Q: The target is pyridoxal 5'-phosphate synthase subunit PdxT: MSFPRVGVLALQGDTREHLTALREAGADSMPVRRRGELDEVDALVIPGGESTTISHLLLDCELLEPLRARLADGLPAYGACTGMILLASEILDAGVCGREALPLGAIDITVRRNAFGRQVDSFEGDIGFAGLVDPVRAVFIRAPWVERAGDGVQVLAQAAGHAVAVRQGSMLATAFHPEMTSDRRIHQLFVDIVNGIA
The starting minibinder is: MKPKDFSIYEDEEHPQLVLKDDDGNFYILEIVREDGGDTYYYRNLFDDDPIEITPDDVEKLKDFKLFFYDPDYKELFKYILENILDR

The two are predicted to dock like this:
Amino acid sequence: MSFPRVGVLALQGDTREHLTALREAGADSMPVRRRGELDEVDALVIPGGESTTISHLLLDCELLEPLRARLADGLPAYGACTGMILLASEILDAGVCGREALPLGAIDITVRRNAFGRQVDSFEGDIGFAGLVDPVRAVFIRAPWVERAGDGVQVLAQAAGHAVAVRQGSMLATAFHPEMTSDRRIHQLFVDIVNGIA
Amino acid sequence: MKPKDFSIYEDEEHPQLVLKDDDGNFYILEIVREDGGDTYYYRNLFDDDPIEITPDDVEKLKDFKLFFYDPDYKELFKYILENILDR
């Protein structure tokens, strides 16, 4: 009996905590850097990092269109922070270097980068999360929020009056970093989605 | 000047720079903050495990180009290489 193979995109950003969290949630996790690895996974996690850098690395490494194609074919995906930004259909706010991040278009949302307060770039809080009994401890680090969600998008959590966690079909996204805590419930939710249980 | 004076460094526990050599290979330089100071690692984009940067590596790395330019990134990269040589 085999566990689902869940890749973690490992071009730029922090992958280690996601790999561990996915294994603890019952997945066979692996880093994804090459087309062959992308072709082998049953699902993908896109971790935190720098959204413009990651999307242009995807382009320059010839992974951008293959990834878009797999997502359009139904590859389950979970994006944390930067991963939410990349999975979006539209990204607001240009980067400081004048280049645009290249969205994957997997979730019908518009996201605003670096959306929370100019005085504090990071904060933590307990927030309600749909389908979970107890609040999650959400860690926000230069986090986005959802400016617009399409009709097919379910909002799972809000902070400061804005959606910060969403689901569309087999696509999941959080503006915050569950991998930076010991709470595995969101990674478990994603693995359950991959397994067809949730 | 300290690493925390750079905006990228203050925002992340494990900041990463993306570098490109003359042959077009990508590398990830990672800063790991520890009690005794920062330790610097790099890996080829396609390798799983980074290795610690030694002074011998600096001669190679100094000619690599930043993939994504920001004035803070250039100064941070220069600082990192100088700090490794001073150890």

A: All structures and binding outcomes here are computed predictions, not measurements.

Q: Would F26L/L45Y make the binder better?

A: Probably not; it looks far worse. In the starting binder, Phe26 rests against target Leu57, Asp60 and Cys61, while Leu45 meets target Leu11. With both replaced, no reliable binding arrangement emerges, and neither replacement can be blamed alone.

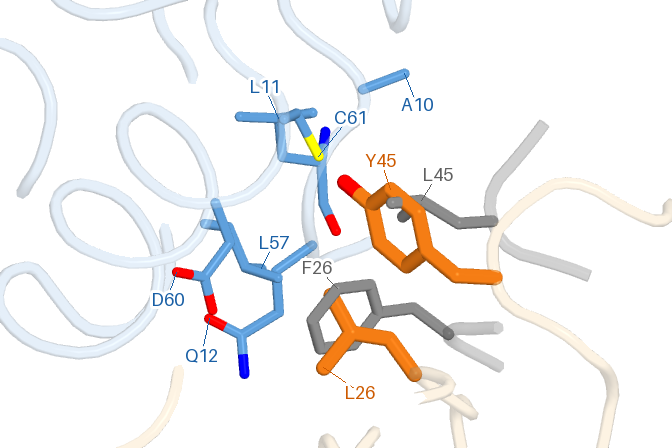
F26L/L45Y near target Leu11, Leu57, Asp60 and Cys61, with old side chains gray, new ones orange and target residues blue. In every panel, a dashed line is a polar contact in that particular model; the discussion ignores those that don't recur across predictions.

Q: If we make F68E, do we lose affinity?

A: No, we are predicted to gain it. Binder Phe68 lies against target Thr52 and Arg99, whereas Glu68 hydrogen-bonds to target Thr53, despite the like charge of nearby Glu50. This polar patch may suit a bulky ring poorly. The variant becomes the working design.

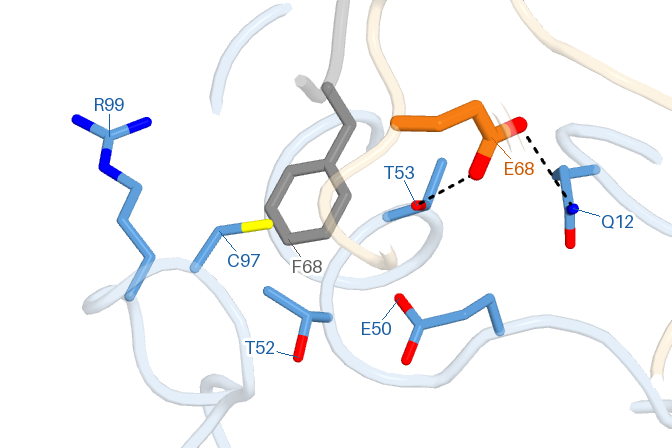
F68E beside target Glu50, Thr52, Thr53 and Arg99.

Q: What would you expect L17V/F67Y to do to binding?

A: Probably strengthen it, and both replacements are kept. Binder Tyr67 retains the ring contacts with target His56 and Leu57, reaches Thr53, and adds hydrogen bonds to Asp60 and the His56 backbone. Binder position 17 makes no lasting contact either way, so the hydroxyl is the likelier cause, though its effect is not isolated.

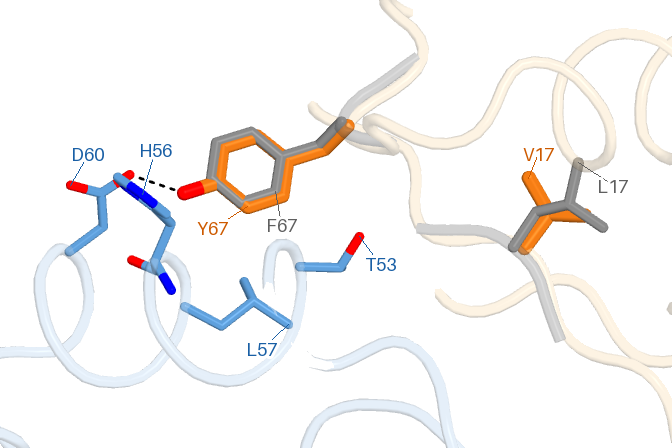
L17V/F67Y with target Thr53, His56, Leu57 and Asp60.

Q: Is the I84V variant a stronger binder?

A: No, it is predicted to bind about as well. Neither side chain, in the binder's second helix, engages the target. Ile84 stays.

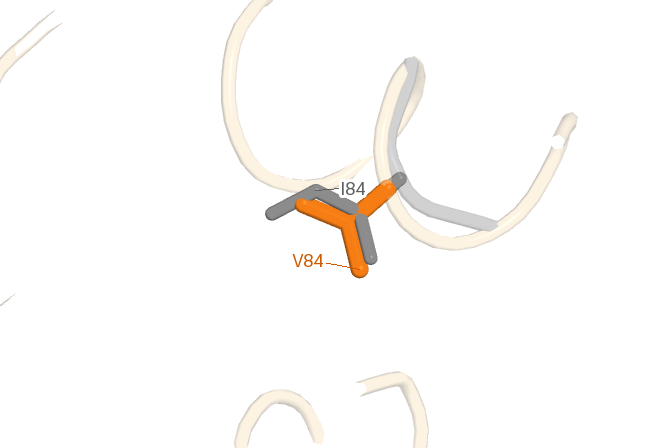
I84V, with no target residue close enough to show.

Q: Would F26Q/L45F improve the binder?

A: Probably not; it looks far worse. Binder Gln26 only grazes target Leu57 and Cys61, which Phe26 covers. Binder Phe45 reaches target Leu11 and Leu57 but loses leucine's backbone hydrogen bond to target Arg33. Either replacement could be responsible.

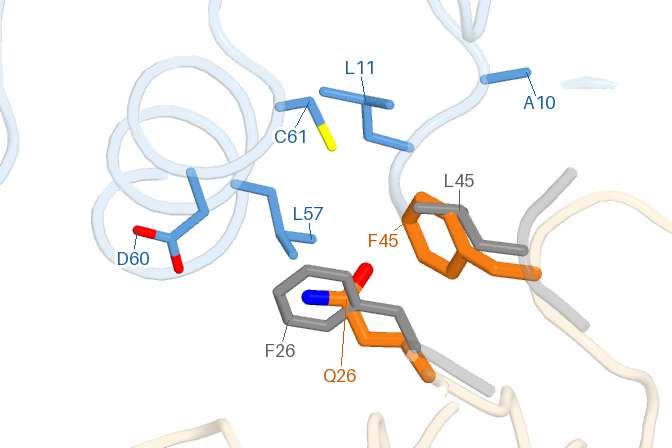
F26Q/L45F near target Leu11, Leu57 and Cys61.

Q: If we make L45F/D47E, do we lose affinity?

A: Yes, predicted affinity falls sharply. Binder Phe45 keeps the contacts with target Leu11 and Arg33 and adds Leu57, while binder position 47 only brushes Arg33 before and after. These contacts do not explain the drop.

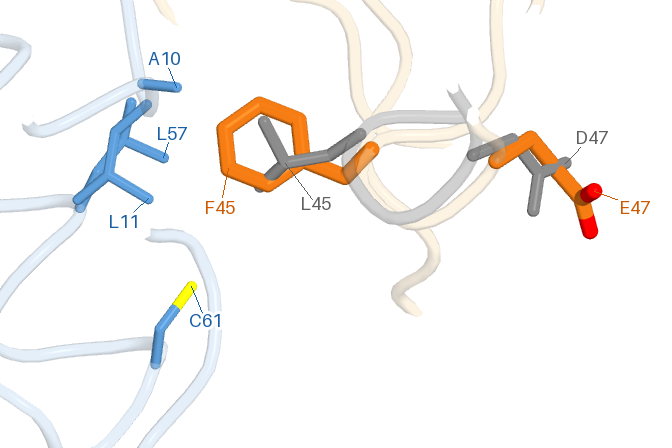
L45F/D47E with target Ala10, Leu11, Leu57 and Cys61.

Q: What should E68V/Y69E do to binding strength?

A: Probably nothing, so neither is kept. Binder Val68 touches target Thr53 as glutamate does, while Glu69 gives up tyrosine's contact with target Arg99. Gains and losses across the interface may cancel.

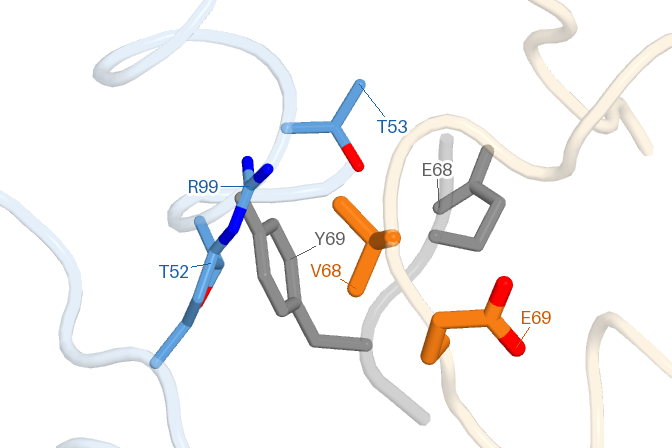
E68V/Y69E near target Thr52, Thr53 and Arg99, with the old binder overlaid on the new pose.

Q: Is the I28Y variant a stronger binder?

A: No, it is predicted to be much weaker. Ile28, on the binder's second strand, scarcely reaches target Leu11. Tyrosine presses against target Leu11 and Gln12 and hydrogen-bonds to the backbone from Ala10 to Gln12. The added contacts do not account for the loss, though the ring may crowd this spot.

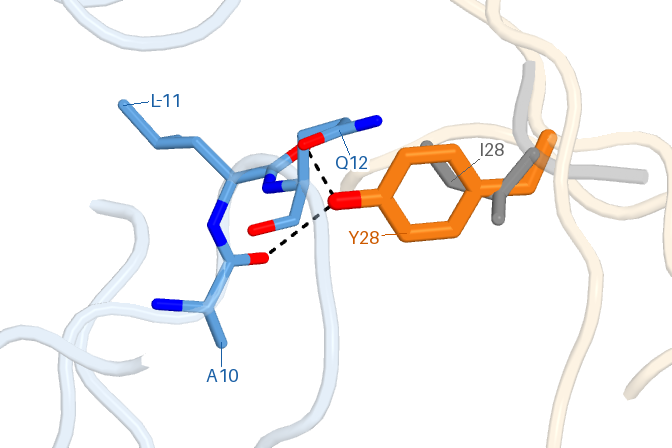
I28Y beside target Ala10, Leu11 and Gln12.

Q: Would E68W make the binder better?

A: Probably not; it looks worse. Binder Trp68 leaves target Thr53 for Thr52 and Arg99, where the original phenylalanine sits. That again suggests this loop position disfavors large aromatics.

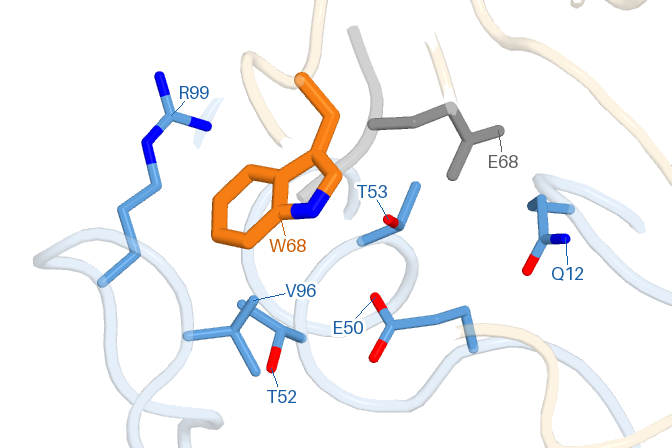
E68W among target Thr52, Thr53 and Arg99.

Q: Does E13N/Y67G cost us affinity?

A: Yes, modelled affinity falls steeply, and the binder cannot be placed with confidence. Replacing binder Glu13 removes a like charge near target Glu17, but Gly67 lacks the ring and hydroxyl that engage target Thr53, His56, Leu57 and Asp60. That loss is the more plausible cause.

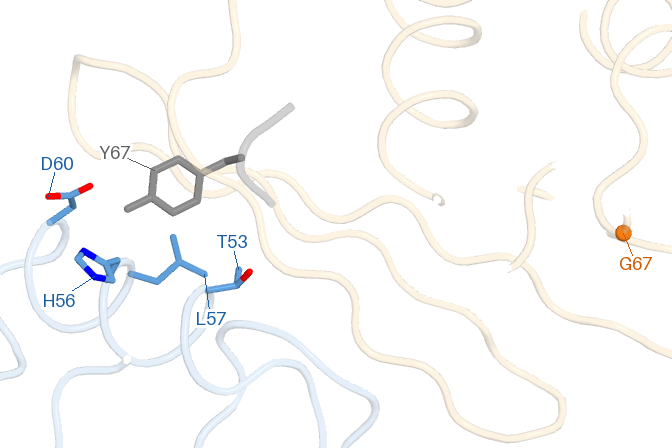
Y67G with target Thr53, His56, Leu57 and Asp60, the variant overlaid on the earlier design's pose.

Q: What would you expect from Y67N/Y73N?

A: Probably much weaker binding. The binder shifts, its Asn67 holds none of tyrosine's contacts, and its Asn73 loses the contact with target Glu50. A small polar group seems a poor substitute for Tyr67, although this design does not separate the two replacements.

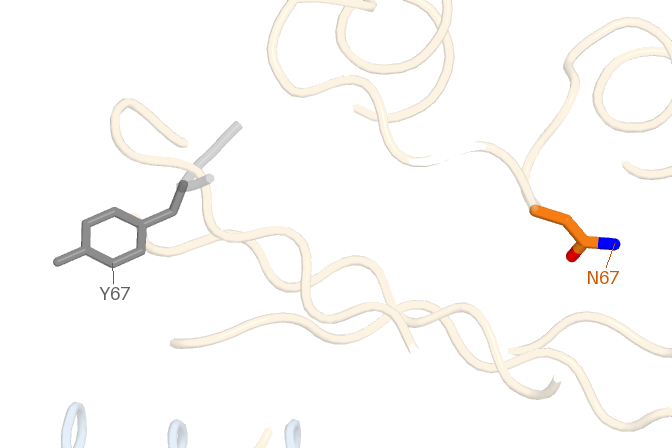
Y67N, with the old binder overlaid on the new pose and no target residue in range.

Q: Is the E30I variant a stronger binder?

A: No, it is predicted to be weaker. Glu30, on the binder's second strand, forms a salt bridge with target Arg16, though it also lies near Asp14. Isoleucine engages neither, so the lost charge pairing may be the cost.

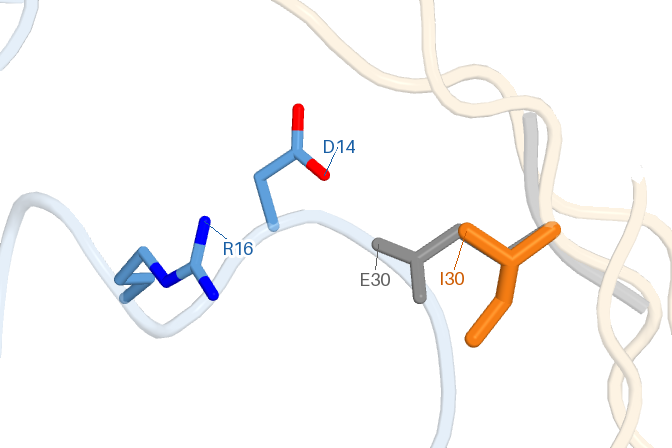
E30I near target Asp14 and Arg16.

Q: Would F26W/D70S make a better binder?

A: Probably not; it looks worse. Binder Trp26 keeps target Leu57 but trades Cys61 for Asp60. Binder position 70 goes from no stable contact to grazing target Cys97. The larger ring may fit less well, but serine could contribute.

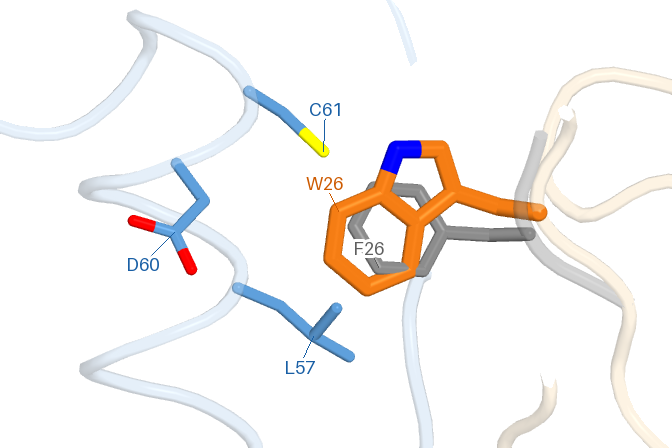
F26W beside target Leu57, Asp60 and Cys61.

Q: If we make L45D, do we lose affinity?

A: Yes, computed affinity falls a long way. Binder Asp45 abandons target Leu11 and Arg33 for a salt bridge and backbone hydrogen bond with Arg34, while binder Phe46 loses its own backbone bond to that arginine. A charge pair apparently cannot replace leucine's hydrophobic fit.

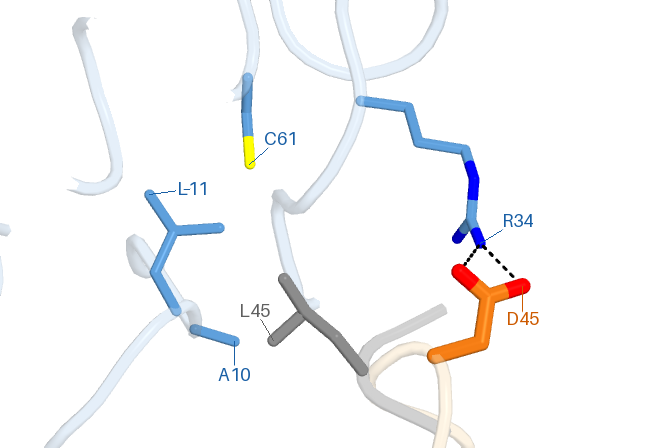
L45D near target Leu11 and Arg34.

Q: What, if anything, would D48E/Y69N do to binding?

A: Probably nothing. Binder Glu48 preserves aspartate's salt bridge with target Arg33 but approaches the like-charged Glu37. Binder Asn69 loses tyrosine's contact with target Arg99, and the pose shifts. The working design stays as it is.

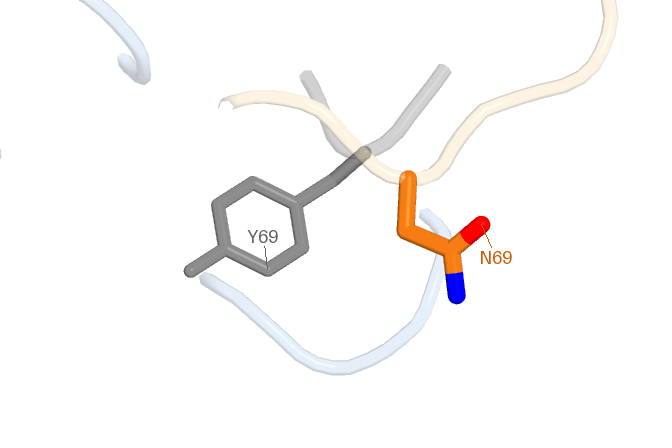
Y69N, with the old binder overlaid on the new pose and no target residue nearby.

Q: Is the Q16F variant a stronger binder?

A: No, it is expected to bind about as well. Gln16, on the binder's first strand, hydrogen-bonds to the backbone of target Gly13. Phenylalanine instead lies against target Gln12, Glu50 and Thr53 in a shifted pose, seemingly an even trade. Gln16 stays.

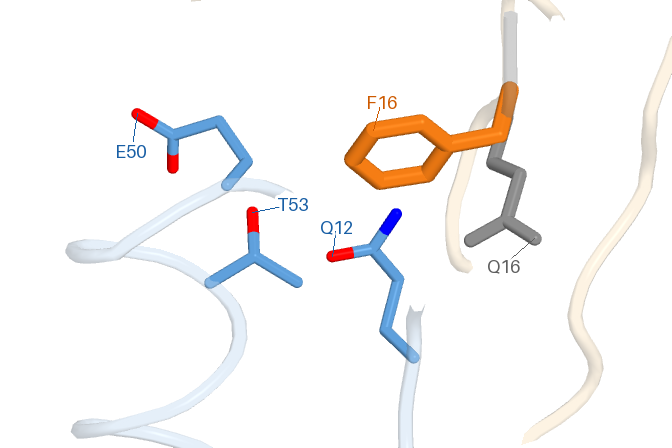
Q16F near target Gln12, Glu50 and Thr53, with the old binder overlaid on the new pose.

Q: Would F6W/Y73N make the binder better?

A: Probably, yes, and both are kept. Binder position 6 has no lasting target contact before or after, and Asn73 gives up tyrosine's contact with target Glu50. The binder shifts, gaining hydrogen bonds from its Gln16 to target Gln12, and from its Glu68 and Tyr69 backbones to target Arg99 and Thr53, respectively. The benefit seems indirect and cannot be assigned to either replacement.

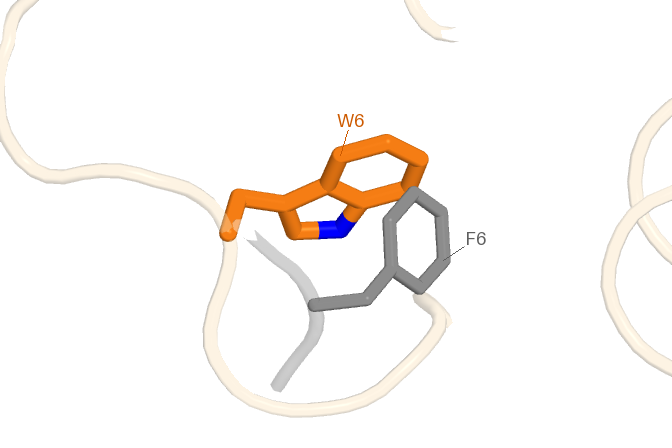
F6W, with no target residue close enough to show.

Q: Which design comes out best?

A: The one carrying F6W/L17V/F67Y/F68E/Y73N, predicted to be far better than the start, with a confidently modelled interface: MKPKDWSIYEDEEHPQVVLKDDDGNFYILEIVREDGGDTYYYRNLFDDDPIEITPDDVEKLKDFKLYEYDPDNKELFKYILENILDR

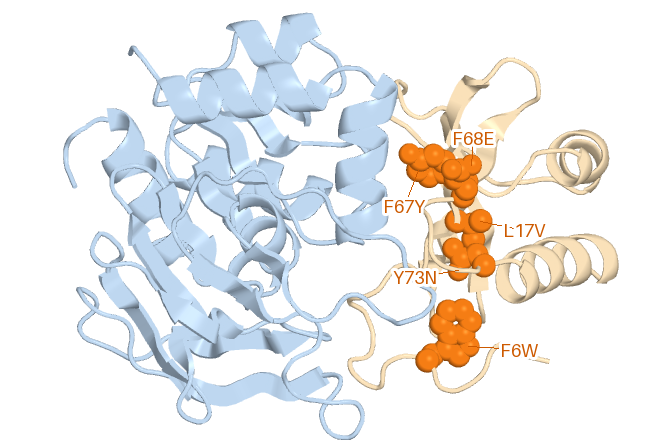
The final complex, with the target pale blue, the binder pale orange and side chains that differ from the start as orange spheres.

Q: What does this target want from a binder?

A: The predictions favor well-fitted hydrophobic groups bordered by polar contacts. On the binder, that means Phe26 against target Leu57 and Cys61, Leu45 against target Leu11, and Tyr67 laying its ring on target His56 and Leu57 while hydrogen-bonding to Asp60. Every design that replaces one of these three fares worse, though most carry a second replacement.

Around them, binder Phe46 rests on target Arg33 and Arg34, an acid at binder position 48 pairs with Arg33, and binder Gln16 bonds to target Gln12 and Gly13. The binder's loop from 68 to 70 hydrogen-bonds to target Thr53 and Arg99. Glutamate is favored over isoleucine at binder position 30, although some designs lose its salt bridge without an overall penalty.

On the binder, the predictions argue against large aromatics at 68, tyrosine at 28, aspartate at 45, and probably aromatics at 45 or small residues at 67. Extra contacts alone do not ensure stronger predicted binding.